Target, a TOBE domain-containing protein from Lactobacillales: GVIEQYDSPETIYRLPRTKFVAEFIGFENFFSVEKMEAGHYRTQTNQIVKTTNPEPNVTTTVATIRPEDIEIVSEPATNTVAGTVAVRTFLGKSYQYEVETALGTLLVNGTSEQLYETNKTIHLAFPAEKLVILEK

Starting minibinder: SEELVERFVERFASDPEAVELFGQNTVAAIEKVIEIFRERAREFLREVGIEPDEKLVKKLARRGVRRMFEEAMQ

Co-folded model of the target and the binder:
Amino acid sequence: GVIEQYDSPETIYRLPRTKFVAEFIGFENFFSVEKMEAGHYRTQTNQIVKTTNPEPNVTTTVATIRPEDIEIVSEPATNTVAGTVAVRTFLGKSYQYEVETALGTLLVNGTSEQLYETNKTIHLAFPAEKLVILEK
Amino acid sequence: SEELVERFVERFASDPEAVELFGQNTVAAIEKVIEIFRERAREFLREVGIEPDEKLVKKLARRGVRRMFEEAMQ
Repeated sequence: GVIEQYDSPETIYRLPRTKFVAEFIGFENFFSVEKMEAGHYRTQTNQIVKTTNPEPNVTTTVATIRPEDIEIVSEPATNTVAGTVAVRTFLGKSYQYEVETALGTLLVNGTSEQLYETNKTIHLAFPAEKLVILEK
Repeated sequence: SEELVERFVERFASDPEAVELFGQNTVAAIEKVIEIFRERAREFLREVGIEPDEKLVKKLARRGVRRMFEEAMQ
């Protein structure tokens, strides 16, 4: 049986505890990570990503982040991933990009005020307060 | 279609069993809510003559769950 854990709707929405729940509340990006030390995880391409969110008590985990929480940045930095824009989809008031990266295809939202063309290389940042770590 | 999704959400986002479970404020209850919406999506699709493939079922269920969270947080 599962230990009953009492969380407000807002807490569950921001910090789902399982991939199952995360997939149903807007987390659409998942990539494998291994814990190096508190708050620091290594991706399958040996980059380090950080989180300030609660962490599971296992080392083999999955990082997840919503498309709207990924930041598109103009220059590479310590915690960025380079990727190539494969698809741009108009969502009405915003755009969603499918970005091919070494971590896999990531979904990233953007605004109409800054458009990125297909085949353009862009850099993606994962803000530590937005990156959530889940058990596999 | 988007019209189909909206019909589902309007009909089932207030499902009494789902609303009761959602109000328990536990992760286990939310997992049960997700399964209820998946079953309701399968029922709904069969009612309208559409074969309930799991991609479409998941899409409908996600939209229903999203509506419940949006209302609870507003």

All structures and effects on binding described here come from computation, not from measurement.

## Design 1: position 38

The binder takes methionine in place of Arg38, a helix 3 residue that lies against target Phe24. The mutation is expected to enhance affinity, and this design becomes the baseline. Met38 still meets Phe24, although binder Lys58 eases off that ring and binder Arg62 loses its salt bridge to target Glu28. A flexible, uncharged side chain probably suits the aromatic surface better.

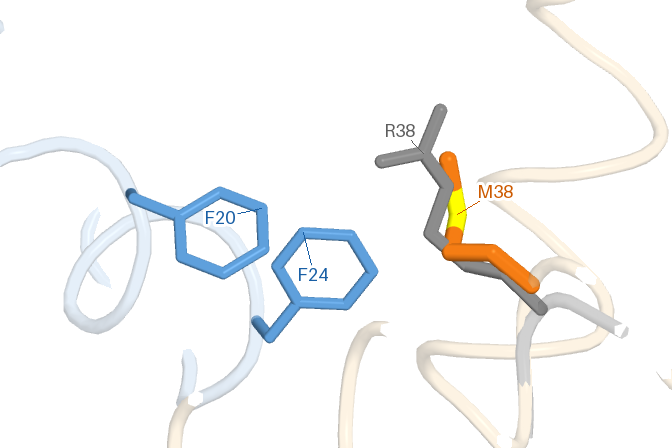
Methionine (orange) in place of Arg38 (gray), with target Phe20 and Phe24 (blue). Here and below, any dashes link polar atoms that lie close in one sampled model; the text follows the consensus of the predictions, so the two can differ.

## Design 2: position 25

Lysine goes in place of Asn25, a binder loop residue whose backbone hydrogen-bonds to that of target Asp7. This is expected to reduce affinity. Lys25 keeps the bond and adds contact with target Pro9, so the contacts do not explain the setback.

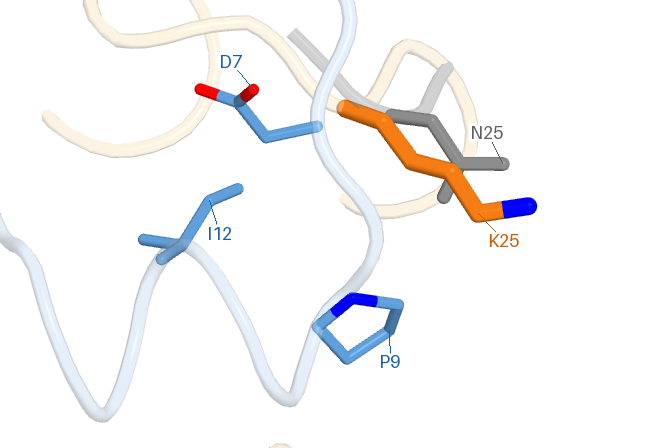
Lysine in place of Asn25, with target Asp7, Pro9 and Ile12.

## Design 3: position 61

This design has methionine in place of Ala61, which rests on target Phe24 from helix 4. The mutation is predicted to be highly damaging. Met61 still touches Phe24, but binder Phe22 and Thr26 come away from target Pro9 and Tyr6, respectively. The extra bulk may shift how the whole binder sits.

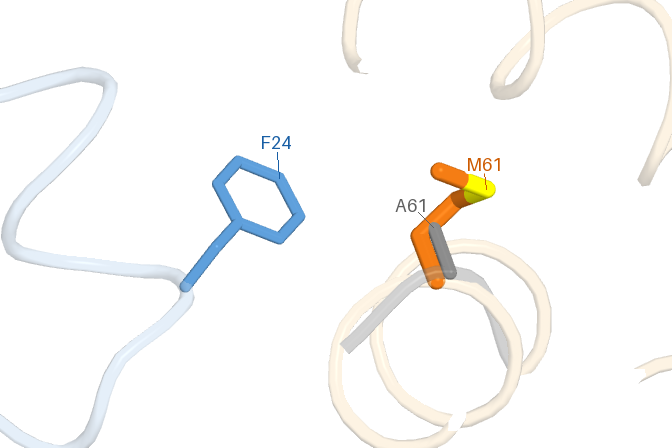
Methionine in place of Ala61, beside target Phe24.

## Design 4: positions 34, 62 and 65

The binder receives leucine in place of Ile34, isoleucine in place of Arg62 and glutamine in place of Val65. Ile34 nestles among target Phe20, Val21 and Phe24; Arg62 touches Phe24 and hydrogen-bonds to the target's Glu23 backbone; Val65 grazes target Phe24 and Ile25. Together they are expected to reduce affinity sharply. No reliable complex emerges, perhaps because all three alter the fit around Phe24.

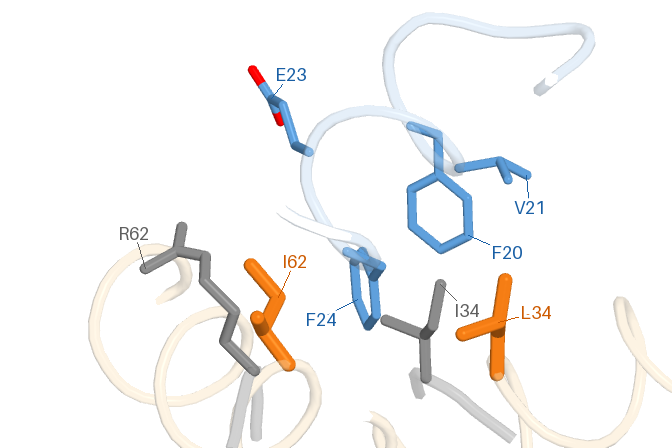
Leucine in place of Ile34 and isoleucine in place of Arg62, with target Phe20, Val21, Glu23 and Phe24.

## Design 5: positions 35, 58, 69 and 73

Here the binder has aspartate in place of Glu35, arginine in place of Lys58, isoleucine in place of Phe69 and histidine in place of Met73. Glu35 and Lys58 only brush target Phe20 and Phe24, respectively. Phe69 covers target Pro9, Ile12, Tyr13 and Ile25, while Met73 meets target Pro9, Glu10 and Tyr13. The set is predicted to be severely damaging, and the binding mode becomes uncertain. Losing the broad Phe69 ring is a plausible cause, though it is not tested alone.

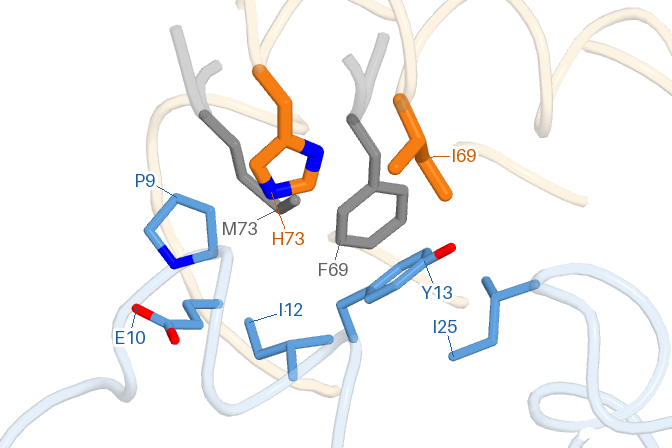
Isoleucine in place of Phe69 and histidine in place of Met73, with target Pro9, Glu10, Ile12, Tyr13 and Ile25.

## Design 6: position 34

The only mutation is histidine in place of Ile34, the binder residue set against target Phe20, Val21 and Phe24. It is expected to reduce affinity greatly, leaving no trustworthy placement on the target. A flat, polar ring is probably a poor match for this hydrophobic cluster.

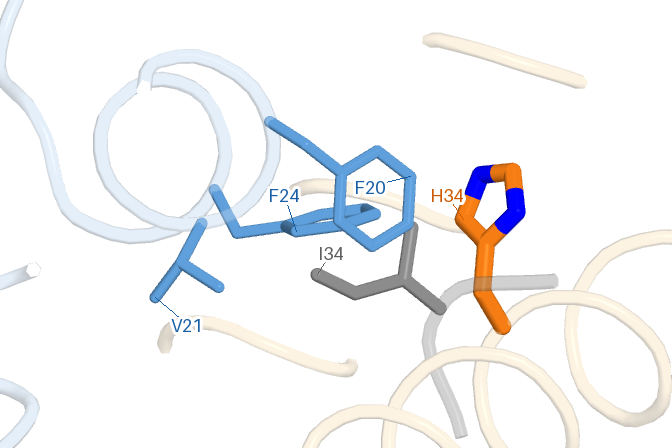
Histidine in place of Ile34, with target Phe20, Val21 and Phe24.

## Design 7: positions 31, 61, 62 and 72

The binder carries aspartate in place of Glu31, tyrosine in place of Ala61, lysine in place of Arg62 and serine in place of Ala72. On the target, Glu31 hydrogen-bonds to Thr18 and lies along Phe20 and Val21. Binder Ala61 and Arg62 touch target Phe24, Arg62 also bonds to the target's Glu23 backbone, and Ala72 meets target Pro9. The combination is predicted to be very damaging, with no dependable docking. Crowding by Tyr61 would echo design 3, but the other mutations may contribute.

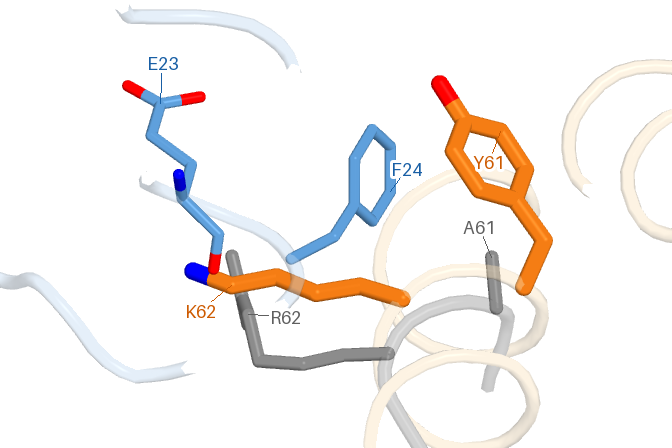
Lysine in place of Arg62 and tyrosine in place of Ala61, with target Glu23 and Phe24.

## Design 8: position 22

Helix 2 of the binder gets methionine in place of Phe22, whose ring leans on target Pro9. The mutation is predicted to be damaging. Met22 hardly reaches the proline, and binder Glu31 loses its hydrogen bond to target Thr18. Aromatic faces pair well with proline rings, which may be what methionine lacks.

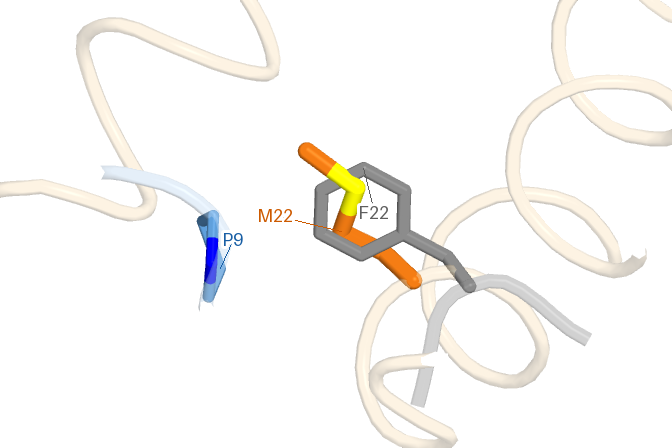
Methionine in place of Phe22, beside target Pro9.

## Design 9: positions 18, 26 and 64

This binder has leucine in place of Ala18, asparagine in place of Thr26 and alanine in place of Gly64. Only Thr26 has a steady target partner, Tyr6. The mutations are predicted to be tolerated, with about no change, and the baseline stays. Asn26 skims target Ile3, Gln5, Tyr6 and Ile12, while binder Phe22 leaves target Pro9. Leu18 and Ala64 remain off the interface, which may explain why little changes.

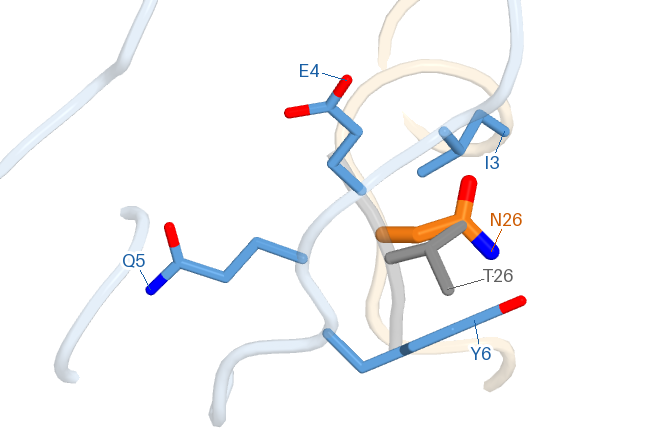
Asparagine in place of Thr26, with target Ile3, Glu4, Gln5 and Tyr6.

## Design 10: positions 35, 58, 69 and 72

The binder takes leucine in place of Glu35, glycine in place of Lys58, methionine in place of Phe69 and serine in place of Ala72. The first two old residues lightly touch target Phe20 and Phe24, respectively; Phe69 spans target Pro9, Ile12, Tyr13 and Ile25; and Ala72 adjoins Pro9. This design is expected to reduce affinity steeply, and its position on the target is unresolved. The missing ring is again a suspect, and glycine may also loosen helix 4.

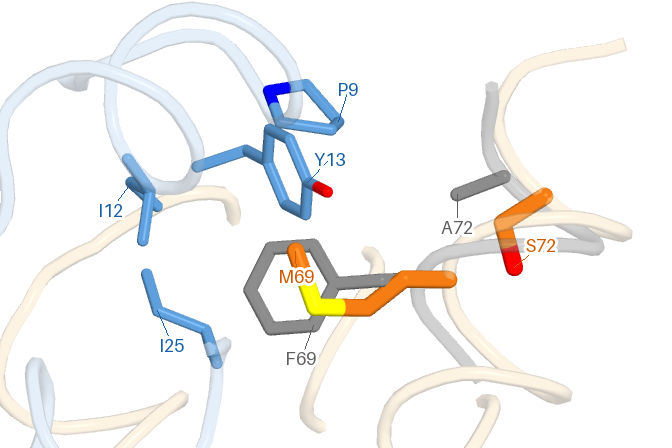
Methionine in place of Phe69 and serine in place of Ala72, with target Pro9, Ile12, Tyr13 and Ile25.

## Design 11: positions 25, 27 and 62

The binder mutations are histidine in place of Asn25, tyrosine in place of Val27 and lysine in place of Arg62. Asn25 pairs backbones with target Asp7, Val27 touches target Arg17, and Arg62 contacts target Phe24 and the Glu23 backbone. The trio is predicted to be advantageous and becomes the baseline.

His25 keeps the backbone pairing, hydrogen-bonds to target Tyr6 and rests against Tyr6 and Pro9. Tyr27 spreads across target Asp7, Ile12, Pro16 and Arg17 and bonds to the Leu15 backbone. Lys62 retains only Phe24, and binder Glu31 loses its bond to target Thr18. The two rings, each able to pack and hydrogen-bond, probably outweigh these losses, though neither is tested separately.

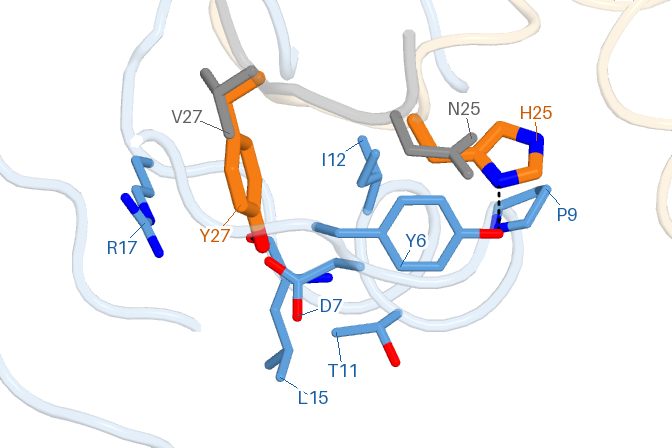
Tyrosine in place of Val27 and histidine in place of Asn25, with target residues including Tyr6, Asp7, Pro9, Ile12, Leu15 and Arg17.

## Design 12: positions 31, 34 and 69

The binder gets aspartate in place of Glu31, serine in place of Ile34 and isoleucine in place of Phe69. Glu31 and Ile34 share target Phe20 and Val21, Ile34 also reaches target Phe24, and Phe69 covers target Pro9, Ile12, Tyr13 and Ile25. A heavily damaging effect is predicted, and no credible complex forms. Smaller side chains likely leave both hydrophobic patches underfilled.

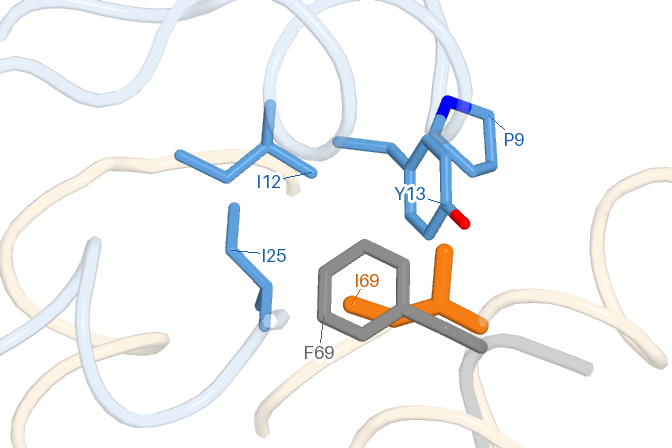
Isoleucine in place of Phe69, with target Pro9, Ile12, Tyr13 and Ile25.

## Design 13: positions 26, 57, 60 and 73

This binder has serine in place of Thr26, isoleucine in place of Val57, valine in place of Leu60 and leucine in place of Met73. Thr26 now touches target Glu4, and Met73 meets target Pro9, Glu10 and Tyr13; the other two have no steady target partner. The set is expected to enhance affinity and is carried forward as the baseline.

Leu73 keeps the same partners, Ser26 grazes target Asp7 and Ile12, and Ile57 and Val60 stay off the interface. Binder His25 gains target Ser8, and binder Tyr27 trades its bond to the target's Leu15 backbone for bonds to those of Arg17 and Thr18. Binder Glu31 and Ala61 ease off target Val21 and Phe24, respectively. The gain may come from this resettling, but no single mutation can be credited.

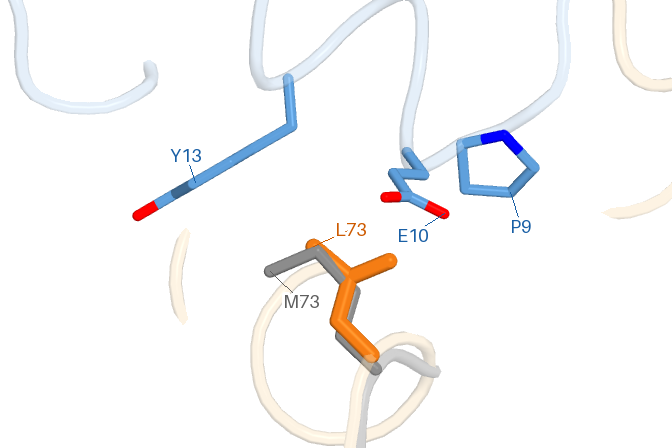
Leucine in place of Met73, with target Pro9, Glu10 and Tyr13.

## Design 14: position 6

Arginine goes in place of Glu6, on binder helix 1 and without steady target contact. The charge reversal is predicted to be tolerated, leaving things about level, and is not kept. Arg6 also stays clear of the target, which probably explains the indifference.

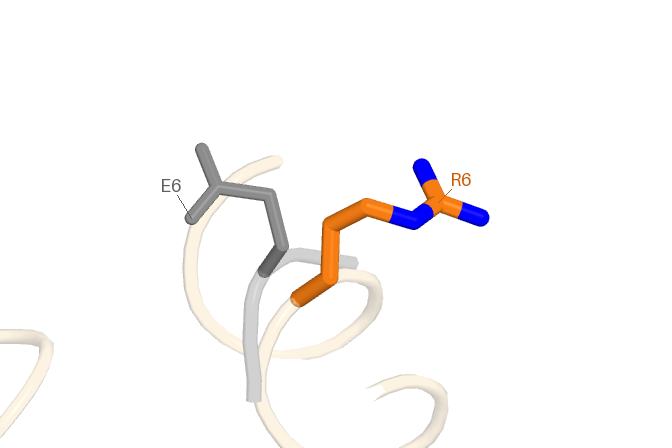
Arginine in place of Glu6, with no target residue near enough to show.

## Design 15: positions 23, 28 and 30

The binder carries glutamine in place of Gly23, glutamate in place of Ala28 and threonine in place of Ile30. Only Ile30 steadily touches the target, at Ile12. These mutations are expected to reduce affinity. Thr30 still meets Ile12, but binder His25 loses target Ser8, and binder Tyr27 swings from the target's Arg17 and Thr18 backbones back to Leu15. A more polar neighbor for Ile12, or the loss of a flexible glycine before the loop, could be responsible.

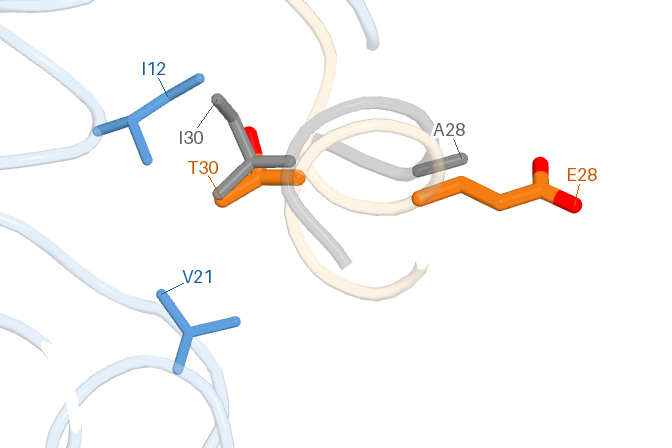
Threonine in place of Ile30 and glutamate in place of Ala28, with target Ile12 and Val21.

## Design 16: positions 27, 31, 34 and 62

Here the binder has leucine in place of Tyr27, arginine in place of Glu31, methionine in place of Ile34 and glutamate in place of Lys62. Tyr27 lies against target Ile12, Pro16, Arg17 and Val21 and hydrogen-bonds to Arg17 and Thr18. The other three cover target Phe20, Val21 and Phe24 between them. The result is predicted to be strongly damaging, with no well-defined binding mode. Leucine lacks tyrosine's hydroxyl, and Glu62 may be repelled by target Glu23, but the causes cannot be separated.

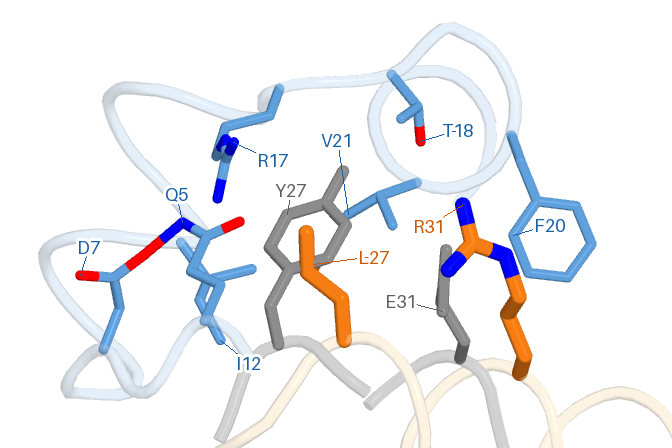
Leucine in place of Tyr27 and arginine in place of Glu31, with target residues including Ile12, Arg17, Thr18, Phe20 and Val21.

## Design 17: positions 27, 28, 34 and 61

The binder receives lysine in place of Tyr27, glycine in place of Ala28, lysine in place of Ile34 and methionine in place of Ala61. Tyr27 grips the target around Arg17 and Thr18, Ile34 fills the target's Phe20, Val21 and Phe24 cluster, Ala61 skims Phe24, and Ala28 has no steady partner. The design is expected to reduce affinity drastically and cannot be placed with confidence. It probably suffers from a charge in the hydrophobic cluster, and it repeats the mutation of design 3.

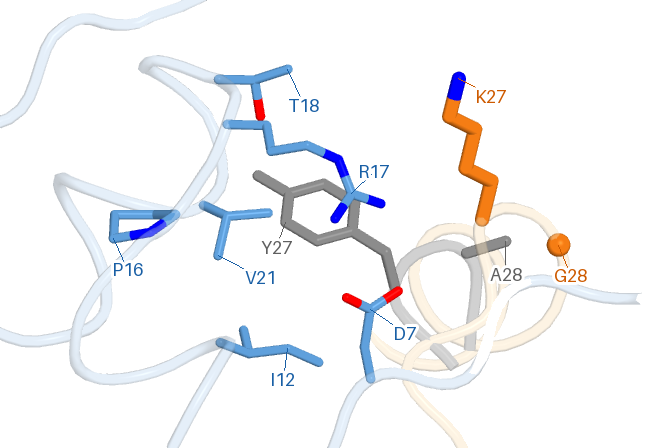
Lysine in place of Tyr27 and glycine in place of Ala28, overlaid on the baseline's pose, with target Asp7, Ile12, Pro16, Arg17, Thr18 and Val21.

## Design 18: positions 25, 27, 62 and 73

This binder has isoleucine in place of both His25 and Tyr27, arginine in place of Lys62 and methionine in place of Leu73. His25 engages target Tyr6 through Pro9, and Tyr27 the region around target Arg17. Lys62 touches target Phe24, and Leu73 target Pro9, Glu10 and Tyr13. The mutations are predicted to be deeply damaging, with no convincing complex. Arg62 and Met73 both appear in earlier baselines, so the isoleucines, whose side chains cannot hydrogen-bond, are the likelier cause.

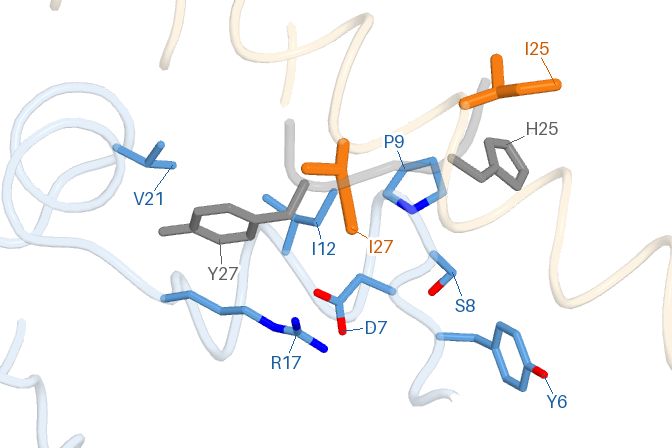
Isoleucine in place of both Tyr27 and His25, with target Tyr6, Asp7, Ser8, Pro9, Ile12, Arg17 and Val21.

## Design 19: positions 27, 30, 31 and 66

The binder takes phenylalanine in place of Tyr27, valine in place of Ile30, aspartate in place of Glu31 and glutamine in place of Arg66. Tyr27 hydrogen-bonds to target Arg17 and Thr18, Ile30 and Glu31 touch target Ile12 and Phe20, respectively, and Arg66 forms a salt bridge with target Glu28. The combination is expected to reduce affinity. Phe27 still packs broadly and Val30 adds target Val21, but Asp31 makes only glancing contact. The hydrogen bonds and salt bridge disappear, which likely accounts for some of the decline.

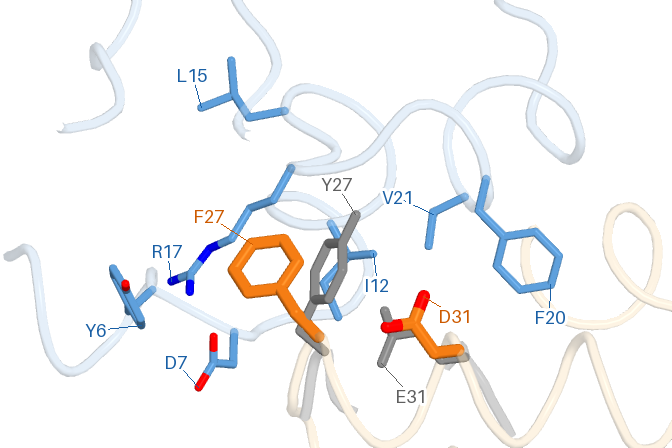
Phenylalanine in place of Tyr27 and aspartate in place of Glu31, with target residues including Asp7, Ile12, Leu15, Arg17, Phe20 and Val21.

## What the predictions favor

Design 13 is the best overall. It combines the mutations of designs 1, 11 and 13, has a confidently modelled interface, and is expected to enhance affinity greatly over the start.

Its sequence: SEELVERFVERFASDPEAVELFGQHSYAAIEKVIEIFMERAREFLREVGIEPDEKLIKKVAKRGVRRMFEEALQ

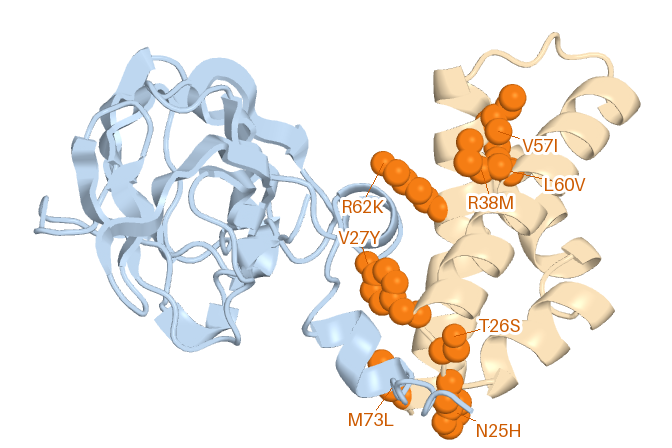
The whole final complex, with the target pale blue, the binder pale orange and side chains that differ from the start as orange spheres.

The predictions favor hydrophobic cover for two target patches. Around target Phe20, Val21 and Phe24, the binder uses Ile34 and Met38, supported by Val65, Lys58 and Lys62, with a small alanine at 61. Around target Pro9, Ile12 and Tyr13, it uses the rings of Phe22 and Phe69, along with Ile30 and Leu73.

At the polar margins, they favor rings that also hydrogen-bond: binder His25 beside target Tyr6 and Asp7, and binder Tyr27 beside target Arg17 and Thr18. Binder Lys58 and Arg66 offer positive charge to target Glu23 and Glu28, respectively.

Single mutations argue against histidine at binder position 34, added bulk at 61, lysine at 25 and methionine at 22, and for methionine over arginine at 38. Replacing Phe69, Tyr27 or Glu31 also looks best avoided, though that evidence, like the case for His25, comes only from combined mutations.